The target was CutA1, a divalent ion tolerance protein from Comamonadaceae.

Target sequence: MPAGADTPNLCVVTTTVGSAQDARRLAQAAVHARLAACVQVETITSHFRWEGAVQEEAEWRLTCKTAPRAAEALLALLDEQHPYALPEMVVQRLQASPAYGQWVDGEVAP

Starting nanobody, numbered sequentially along the chain: QVQLQESGGGLVQAGGSLRLSCAASGSSSKPIFGGWYRQAPGKQREFVAISVASFTLYAGSVKGRFTISRDNAKNTVYLQMNSLEPEDTAVYYCNVFADVDEYWGQGTQVTVSA

The predicted pose of the binder on its target:
Amino acid sequence: MPAGADTPNLCVVTTTVGSAQDARRLAQAAVHARLAACVQVETITSHFRWEGAVQEEAEWRLTCKTAPRAAEALLALLDEQHPYALPEMVVQRLQASPAYGQWVDGEVAP
Amino acid sequence: QVQLQESGGGLVQAGGSLRLSCAASGSSSKPIFGGWYRQAPGKQREFVAISVASFTLYAGSVKGRFTISRDNAKNTVYLQMNSLEPEDTAVYYCNVFADVDEYWGQGTQVTVSA
């Protein structure tokens, strides 16, 4: 019985910001704090309803790869440093390949 | 540019205590996080502690003996070191991250005699 097959070995935290500068700032902070092993940044277009109207905004999405033990601290860092009053903060608990999960675990603070 | 001033190192007998301080100056950017690393002779620099948001994280070898804290009003990071052991002998470096840049202190020597 592979004990690790049913237990998540990766957390992915997703958030969005309104500028490349904020995306870089949050990504650098998360990696340097050892709360994420990797942060990927993508440009996106968001369509959403706000204050009675549909909005269309260019944004930057951060996809943060971390160990399950660090997810709570990572969320706290991102929230504290976030430029939005109501930021997207989505956590996925996932199974990564063993080698990748092991690399992530080794790069994240104990 | 941020400049870091470390203080509080010195010689102490095993079982004793020291408190390290790291004051940041020279920039209006507020620190995002601060931490401590150490380097013993002939060894690589190793993580000791980090204070980030409302969390503190510690290397296993110091957990329960060391306490990191921050005073954001003074832009200062502290490391309270209790129950010191000879194995804690090292140069201790303050580490601060602000905006997109990482800053390091010059180091302060901690020597723990048997």
């Amino acid at each position: 019985m592979p004990a690790g097959a049913d237990t998540p070995n990766l957390c992915v935290v997703t958030t969005t910001v309104g500028s490349a500068q904020d995306a870089r700032r949050l990504a650098q902070a998360a990696v340097h704090a050892r709360l994420a092993a990797c942060v990927q940044v993508e440009t996106i277009t968001s369509h959403f309803r706000w204050e009675g109207a549909v909005q269309e905004e260019a944004e930057w999405r951060l996809t943060c790869k971390t160990a399950p033990r660090a997810a709570e601290a990572l969320l706290a860092l991102l929230d504290e440093q976030h430029p939005y009053a109501l930021p997207e903060m989505v956590v996925q608990r996932l199974q990564a390949s063993p080698a990748y999960g092991q690399w992530v675990d080794g790069e994240v603070a104990p | 540019q941020v400049q870091l001033q470390e203080s509080g190192g010195g010689l102490v007998q095993a079982g004793g205590s020291l408190r390290l301080s790291c004051a940041a100056s020279g920039s209006s950017s507020k620190p995002i996080f601060g931490g401590w690393y150490r380097q013993a002779p002939g060894k690589q620099r190793e993580f000791v502690a980090i204070s980030v948001a409302s969390f503190t994280l510690y290397a296993g070898s110091v957990k329960g003996r060391f306490t990191i804290s921050r005073d954001n009003a003074k832009n200062t990071v502290y490391l309270q070191m209790n129950s010191l052991e000879p194995e804690d002998t090292a140069v201790y470096y303050c580490n601060v991250f602000a905006d997109v840049d990482e800053y390091w202190g010059q180091g302060t020597q901690v020597t723990v005699s048997a």

Every structure here, and every gain, loss or lack of change in binding, was computed rather than measured.

## Variant 1: Ile32→Lys

Swapping Ile32→Lys in the nanobody's CDR1 was predicted to weaken binding greatly. Isoleucine had rested against target Ala29 and Gln81, whereas the lysine variant could not be placed reliably on the target. Partly burying a charge, with no acidic partner among those contacts, was a likely cost.

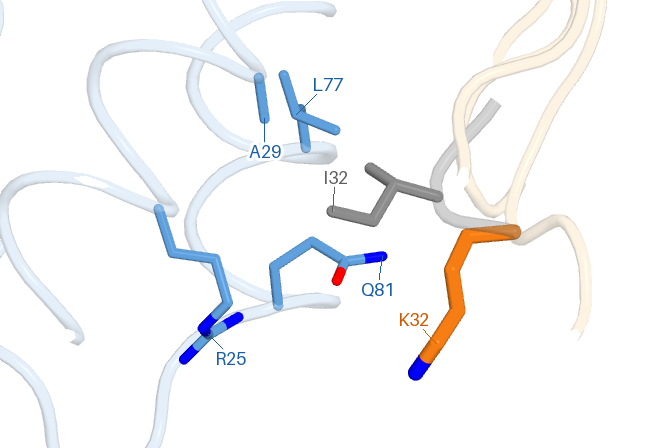
Ile32→Lys, with the old side chain gray, the new one orange, and target Arg25, Ala29, Leu77 and Gln81 blue. Only one of the repeated predictions is pictured each time, with dashes for its possible hydrogen bonds; the text counts only contacts that most of the models share.

## Variant 2: Phe97→Thr

In CDR3, Phe97→Thr was predicted to weaken binding sharply. The ring had spanned target Gln28, Ala29 and His32, but threonine reached only His32, and binder Ile32 also lost touch with target Ala29. A short side chain apparently could not cover this stretch of helix.

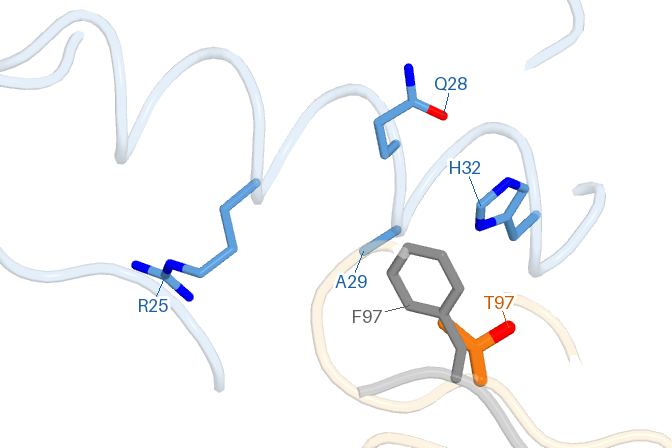
Phe97→Thr beside target Gln28, Ala29 and His32.

## Variant 3: Phe33→Leu and Phe97→His

Together, Phe33→Leu and Phe97→His greatly weakened predicted binding. Both rings had lain against target Ala29 and His32, with binder Phe33 also covering target Ala33. No dependable complex emerged. Smaller or more polar replacements may have covered this shared patch poorly, though neither swap was tested alone.

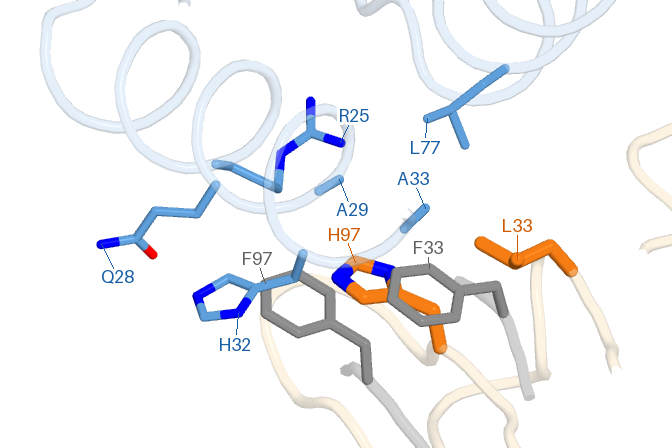
Phe33→Leu and Phe97→His near target Gln28, Ala29, His32 and Ala33.

## Variant 4: Phe97→Thr and Val100→Glu

Much weaker binding was predicted for Phe97→Thr combined with Val100→Glu. Valine had touched target Arg24 and Arg25, so an acid there seemed chemically reasonable, yet the binder found no convincing position. Because the threonine swap had been so costly alone, this result said little about glutamate.

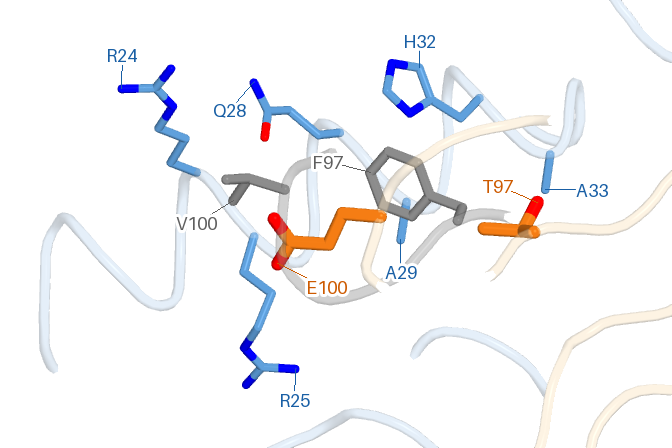
Phe97→Thr and Val100→Glu with target Arg24, Arg25, Ala29 and His32.

## Variant 5: Phe33→Ala and Phe55→Tyr

Pairing Phe33→Ala with Phe55→Tyr was predicted to weaken binding severely. The first swap removed the ring over target Ala29, His32 and Ala33. The second added a hydroxyl to a CDR2 ring lying on target Glu72, Ala73 and Ala76. The resulting arrangement was uncertain, and either swap could have contributed.

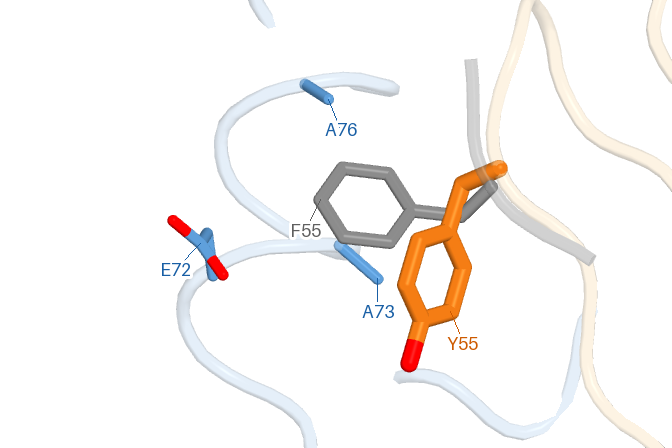
Phe55→Tyr, overlaid on the parent's pose, beside target Glu72, Ala73 and Ala76.

## Variant 6: Ile32→Val

Ile32→Val was predicted to strengthen binding, and this variant became the parent sequence, the base for further swaps. Valine, one carbon smaller, kept the contact with target Gln81 and gave up Ala29. The contacts did not explain the gain, although a compact nonpolar group may have fitted more easily.

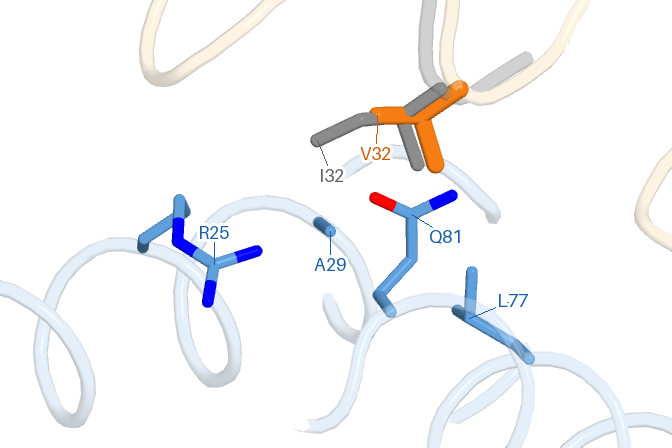
Ile32→Val among target Ala29, Leu77 and Gln81.

## Variant 7: Val100→Ile

With Val100→Ile, predicted binding was essentially unchanged. Valine in the current parent leaned on target Arg25, and isoleucine did the same. The extra carbon found no new partner, and the swap was not kept.

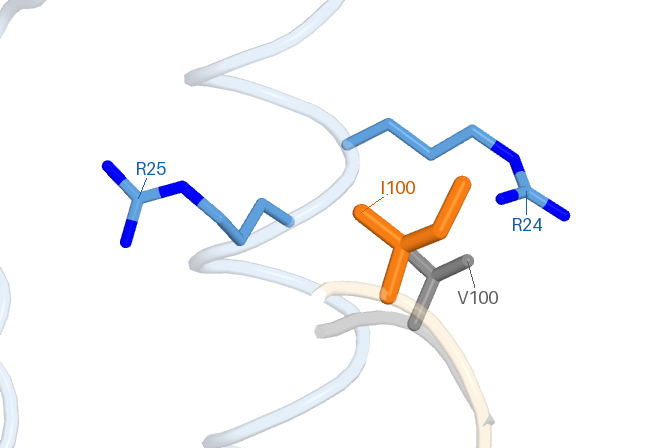
Val100→Ile next to target Arg24 and Arg25.

## Variant 8: Phe97→Gln

Phe97→Gln was predicted to weaken binding. Glutamine still met target Ala29 and His32, and even hydrogen-bonded to the histidine, but it lost Gln28. Meanwhile, binder Glu102 lost the hydrogen bond to target His32 that it made in the parent. Trading one hydrogen bond for another apparently did not repay the loss of a broad ring.

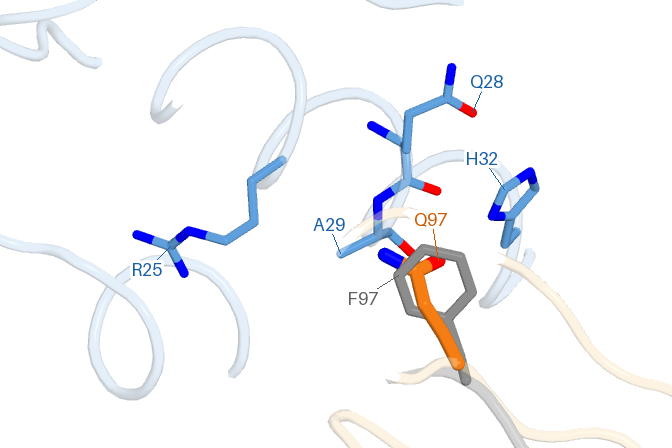
Phe97→Gln facing target Gln28, Ala29 and His32.

## Variant 9: Val100→Glu and Glu102→Leu

Stronger binding was predicted for Val100→Glu with Glu102→Leu, and both entered the parent sequence. Glu100 kept the contact with target Arg25, added packing and a hydrogen bond to Gln21, and made a backbone hydrogen bond with Arg24. Leu102 stayed against target His32 without the former hydrogen bond. Elsewhere, binder Asp101 formed a salt bridge with target Arg24, and binder Phe33 regained contact with target Ala29.

Glutamate plausibly suited this polar, positively charged part of the target, though the two swaps could not be credited separately. The same glutamate had appeared in variant 4, a reminder that a poor combination need not rule out each of its parts.

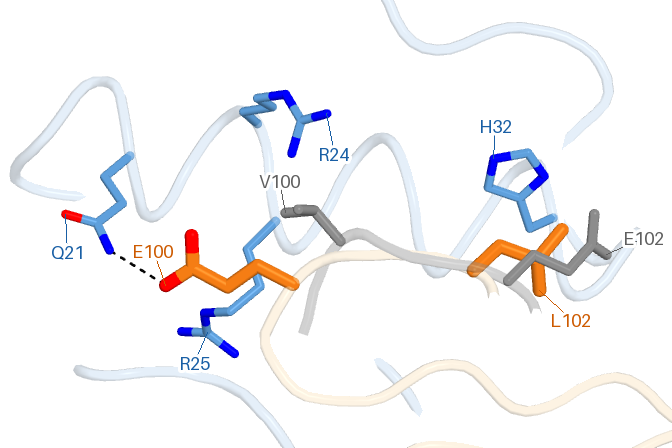
Val100→Glu and Glu102→Leu with target Gln21, Arg24, Arg25 and His32.

## Variant 10: Ala53→Gln and Phe55→Val

Ala53→Gln plus Phe55→Val was predicted to weaken binding greatly. Position 53 moved its contact from target Ala76 to Glu80, while Val55 retained the ring's three partners. Binder Val32, Ile50 and Val52 picked up contacts, but Phe33 lost target Ala29 and His32, and Val52 lost target Leu35. This suggested a shift in how the nanobody sat, at the expense of the aromatic patch.

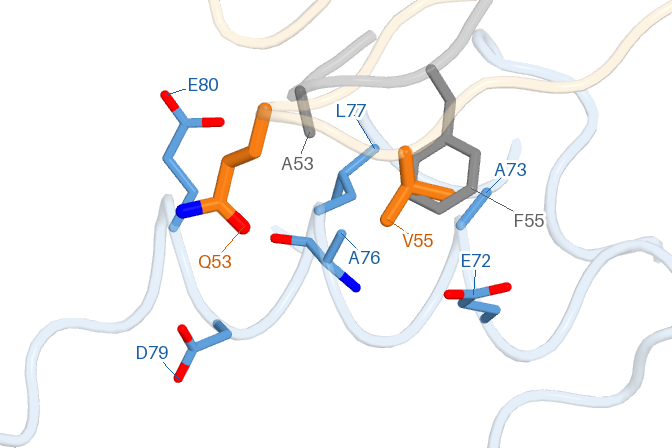
Ala53→Gln and Phe55→Val along target Glu72, Ala73, Ala76 and Glu80.

## Variant 11: Swaps at 52, 53, 55 and 102

Combining Val52→Lys, Ala53→Ile, Phe55→Lys and Leu102→Thr sharply weakened predicted binding. No trustworthy bound structure remained. Val52 had nestled against target Leu35 and Leu77, probably a poor home for a charge, but any of the four swaps might have mattered.

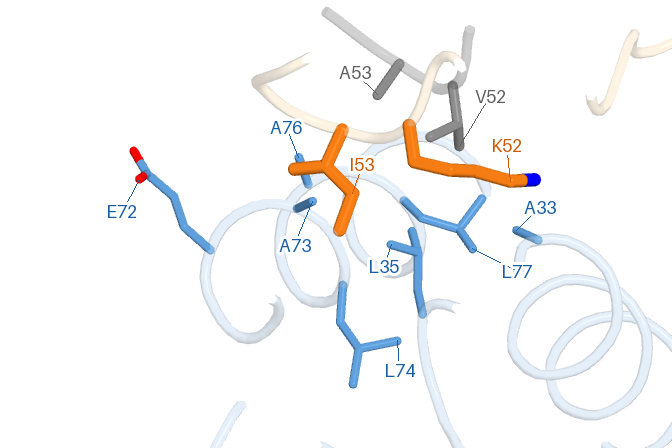
Val52→Lys and Ala53→Ile, overlaid on the parent's pose, near target Leu35, Ala76 and Leu77.

## Variant 12: Ser28→Thr and Asp99→Glu

Ser28→Thr and Asp99→Glu left predicted binding about where it was, so the parent sequence stood. Neither original residue had touched the target consistently. Thr28 still did not, and Glu99 only grazed target Arg25, so these conservative swaps probably had little to act on.

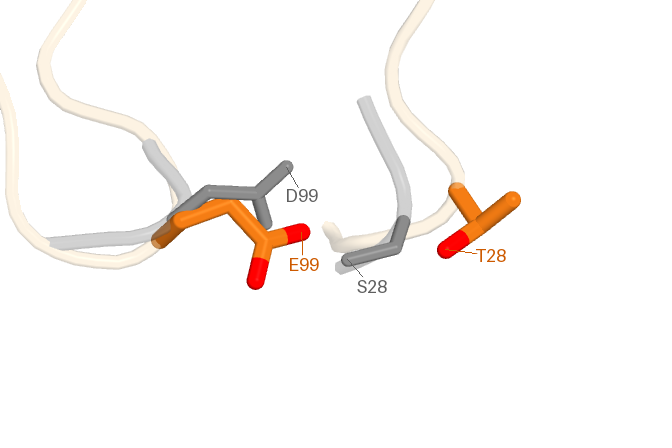
Ser28→Thr and Asp99→Glu, with no target residue near enough to draw.

## Variant 13: Ile50→Pro

A large weakening of binding was predicted for Ile50→Pro. Isoleucine had sat against target Ala33, and the variant's placement was unreliable. Proline lacks a backbone NH and restricts the chain's shape, so it may have distorted the start of CDR2.

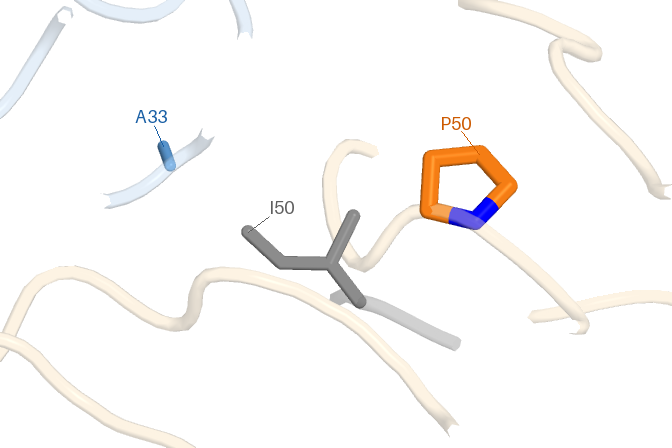
Ile50→Pro beside target Ala33.

## Variant 14: Swaps at 33, 59, 100 and 102

Phe33→Tyr, Ala59→Glu, Glu100→Thr and Leu102→Lys were jointly predicted to weaken binding severely. The new contacts could not be read with confidence. Judging from the parent, the swaps put a hydroxyl near target Ala29 and Ala33, added charges near Pro110 and His32, and shortened the side chain that had reached Gln21. No single cause could be isolated.

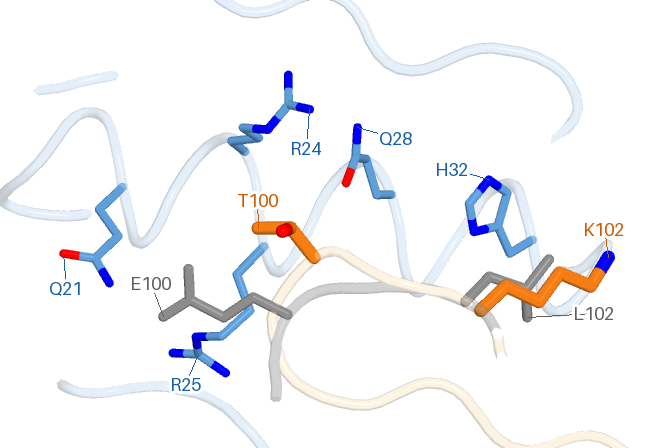
Glu100→Thr and Leu102→Lys with target Gln21, Arg24, Arg25 and His32.

## Variant 15: Swaps at 50, 54, 55 and 102

Ile50→Leu, Ser54→Lys, Phe55→Leu and Leu102→Ile were together predicted to strengthen binding, and all four passed into the parent sequence. Leu50 reached target Leu35 as well as Ala33. Leu55 and Ile102 kept their predecessors' partners, while Lys54, like the serine, made no lasting contact.

Binder Val32 and Ala53 gained contacts with target Leu77 and Glu80, respectively, although binder Asp101 lost its salt bridge to target Arg24. Broader nonpolar packing may have outweighed that loss, but the gain belonged to the set as a whole.

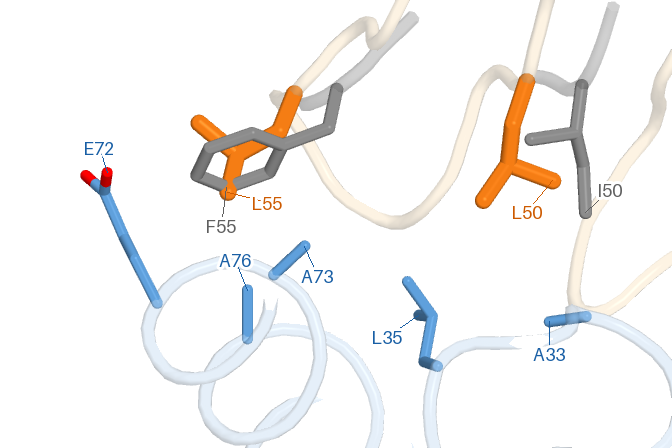
Ile50→Leu and Phe55→Leu with target Ala33, Leu35, Glu72, Ala73 and Ala76.

## Variant 16: Val32→Gln

Val32→Gln was predicted to weaken binding greatly. Valine had tucked against target Leu77 and Gln81, and glutamine left the binder without a well-defined position. As with the earlier lysine, a long polar side chain seemed ill suited to this site.

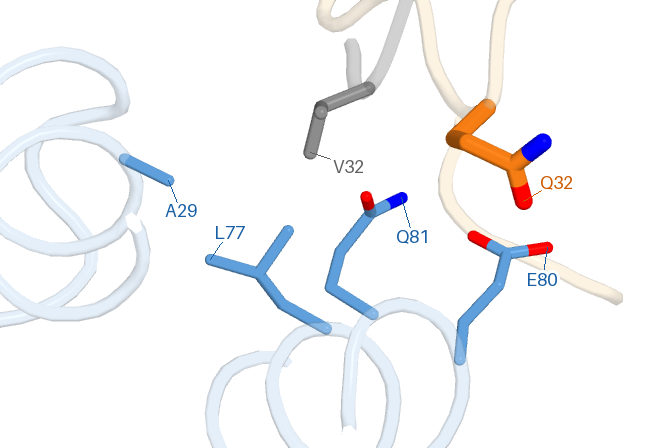
Val32→Gln among target Ala29, Leu77, Glu80 and Gln81.

## The resulting design

Variant 15 was the best overall, with far stronger predicted binding than the starting nanobody. It carried Ile32→Val, Ile50→Leu, Ser54→Lys, Phe55→Leu, Val100→Glu and Glu102→Ile, and its interface was modelled with confidence.

Final sequence: QVQLQESGGGLVQAGGSLRLSCAASGSSSKPVFGGWYRQAPGKQREFVALSVAKLTLYAGSVKGRFTISRDNAKNTVYLQMNSLEPEDTAVYYCNVFADEDIYWGQGTQVTVSA

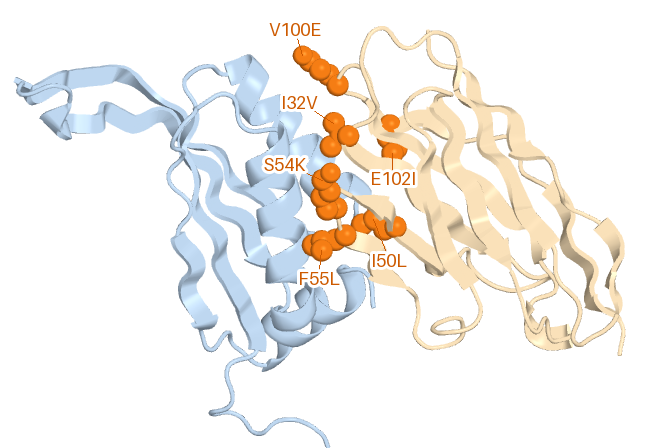
The final complex, with the target pale blue, the binder pale orange, and side chains that differ from the start as orange spheres.

## What the predictions favored

The predictions favored a largely nonpolar binder surface laid across the target's alanine-rich helices. Binder Phe33 and Phe97 covered the patch around target Ala29 and His32, and every variant replacing either fared worse, though only Phe97 was changed alone. Next to them, binder position 32 did best with a small nonpolar valine.

In CDR2, aliphatic side chains (Leu50, Val52, Ala53, Leu55 and Leu57) covered target Ala33, Leu35 and the helix from Glu72 to Glu80. Framework Tyr37 and Phe47, never varied, met target Arg34 and the Ala109–Pro110 tail, respectively. In CDR3, the favored pairing was a hydrogen-bonding glutamate at 100, near target Gln21, Arg24 and Arg25, with an aliphatic residue at 102 against target His32.

The predictions argued against long polar or charged residues at binder position 32, polar replacements for Phe97, and proline at 50. Less directly, they also argued against lysines on the contacting face of CDR2.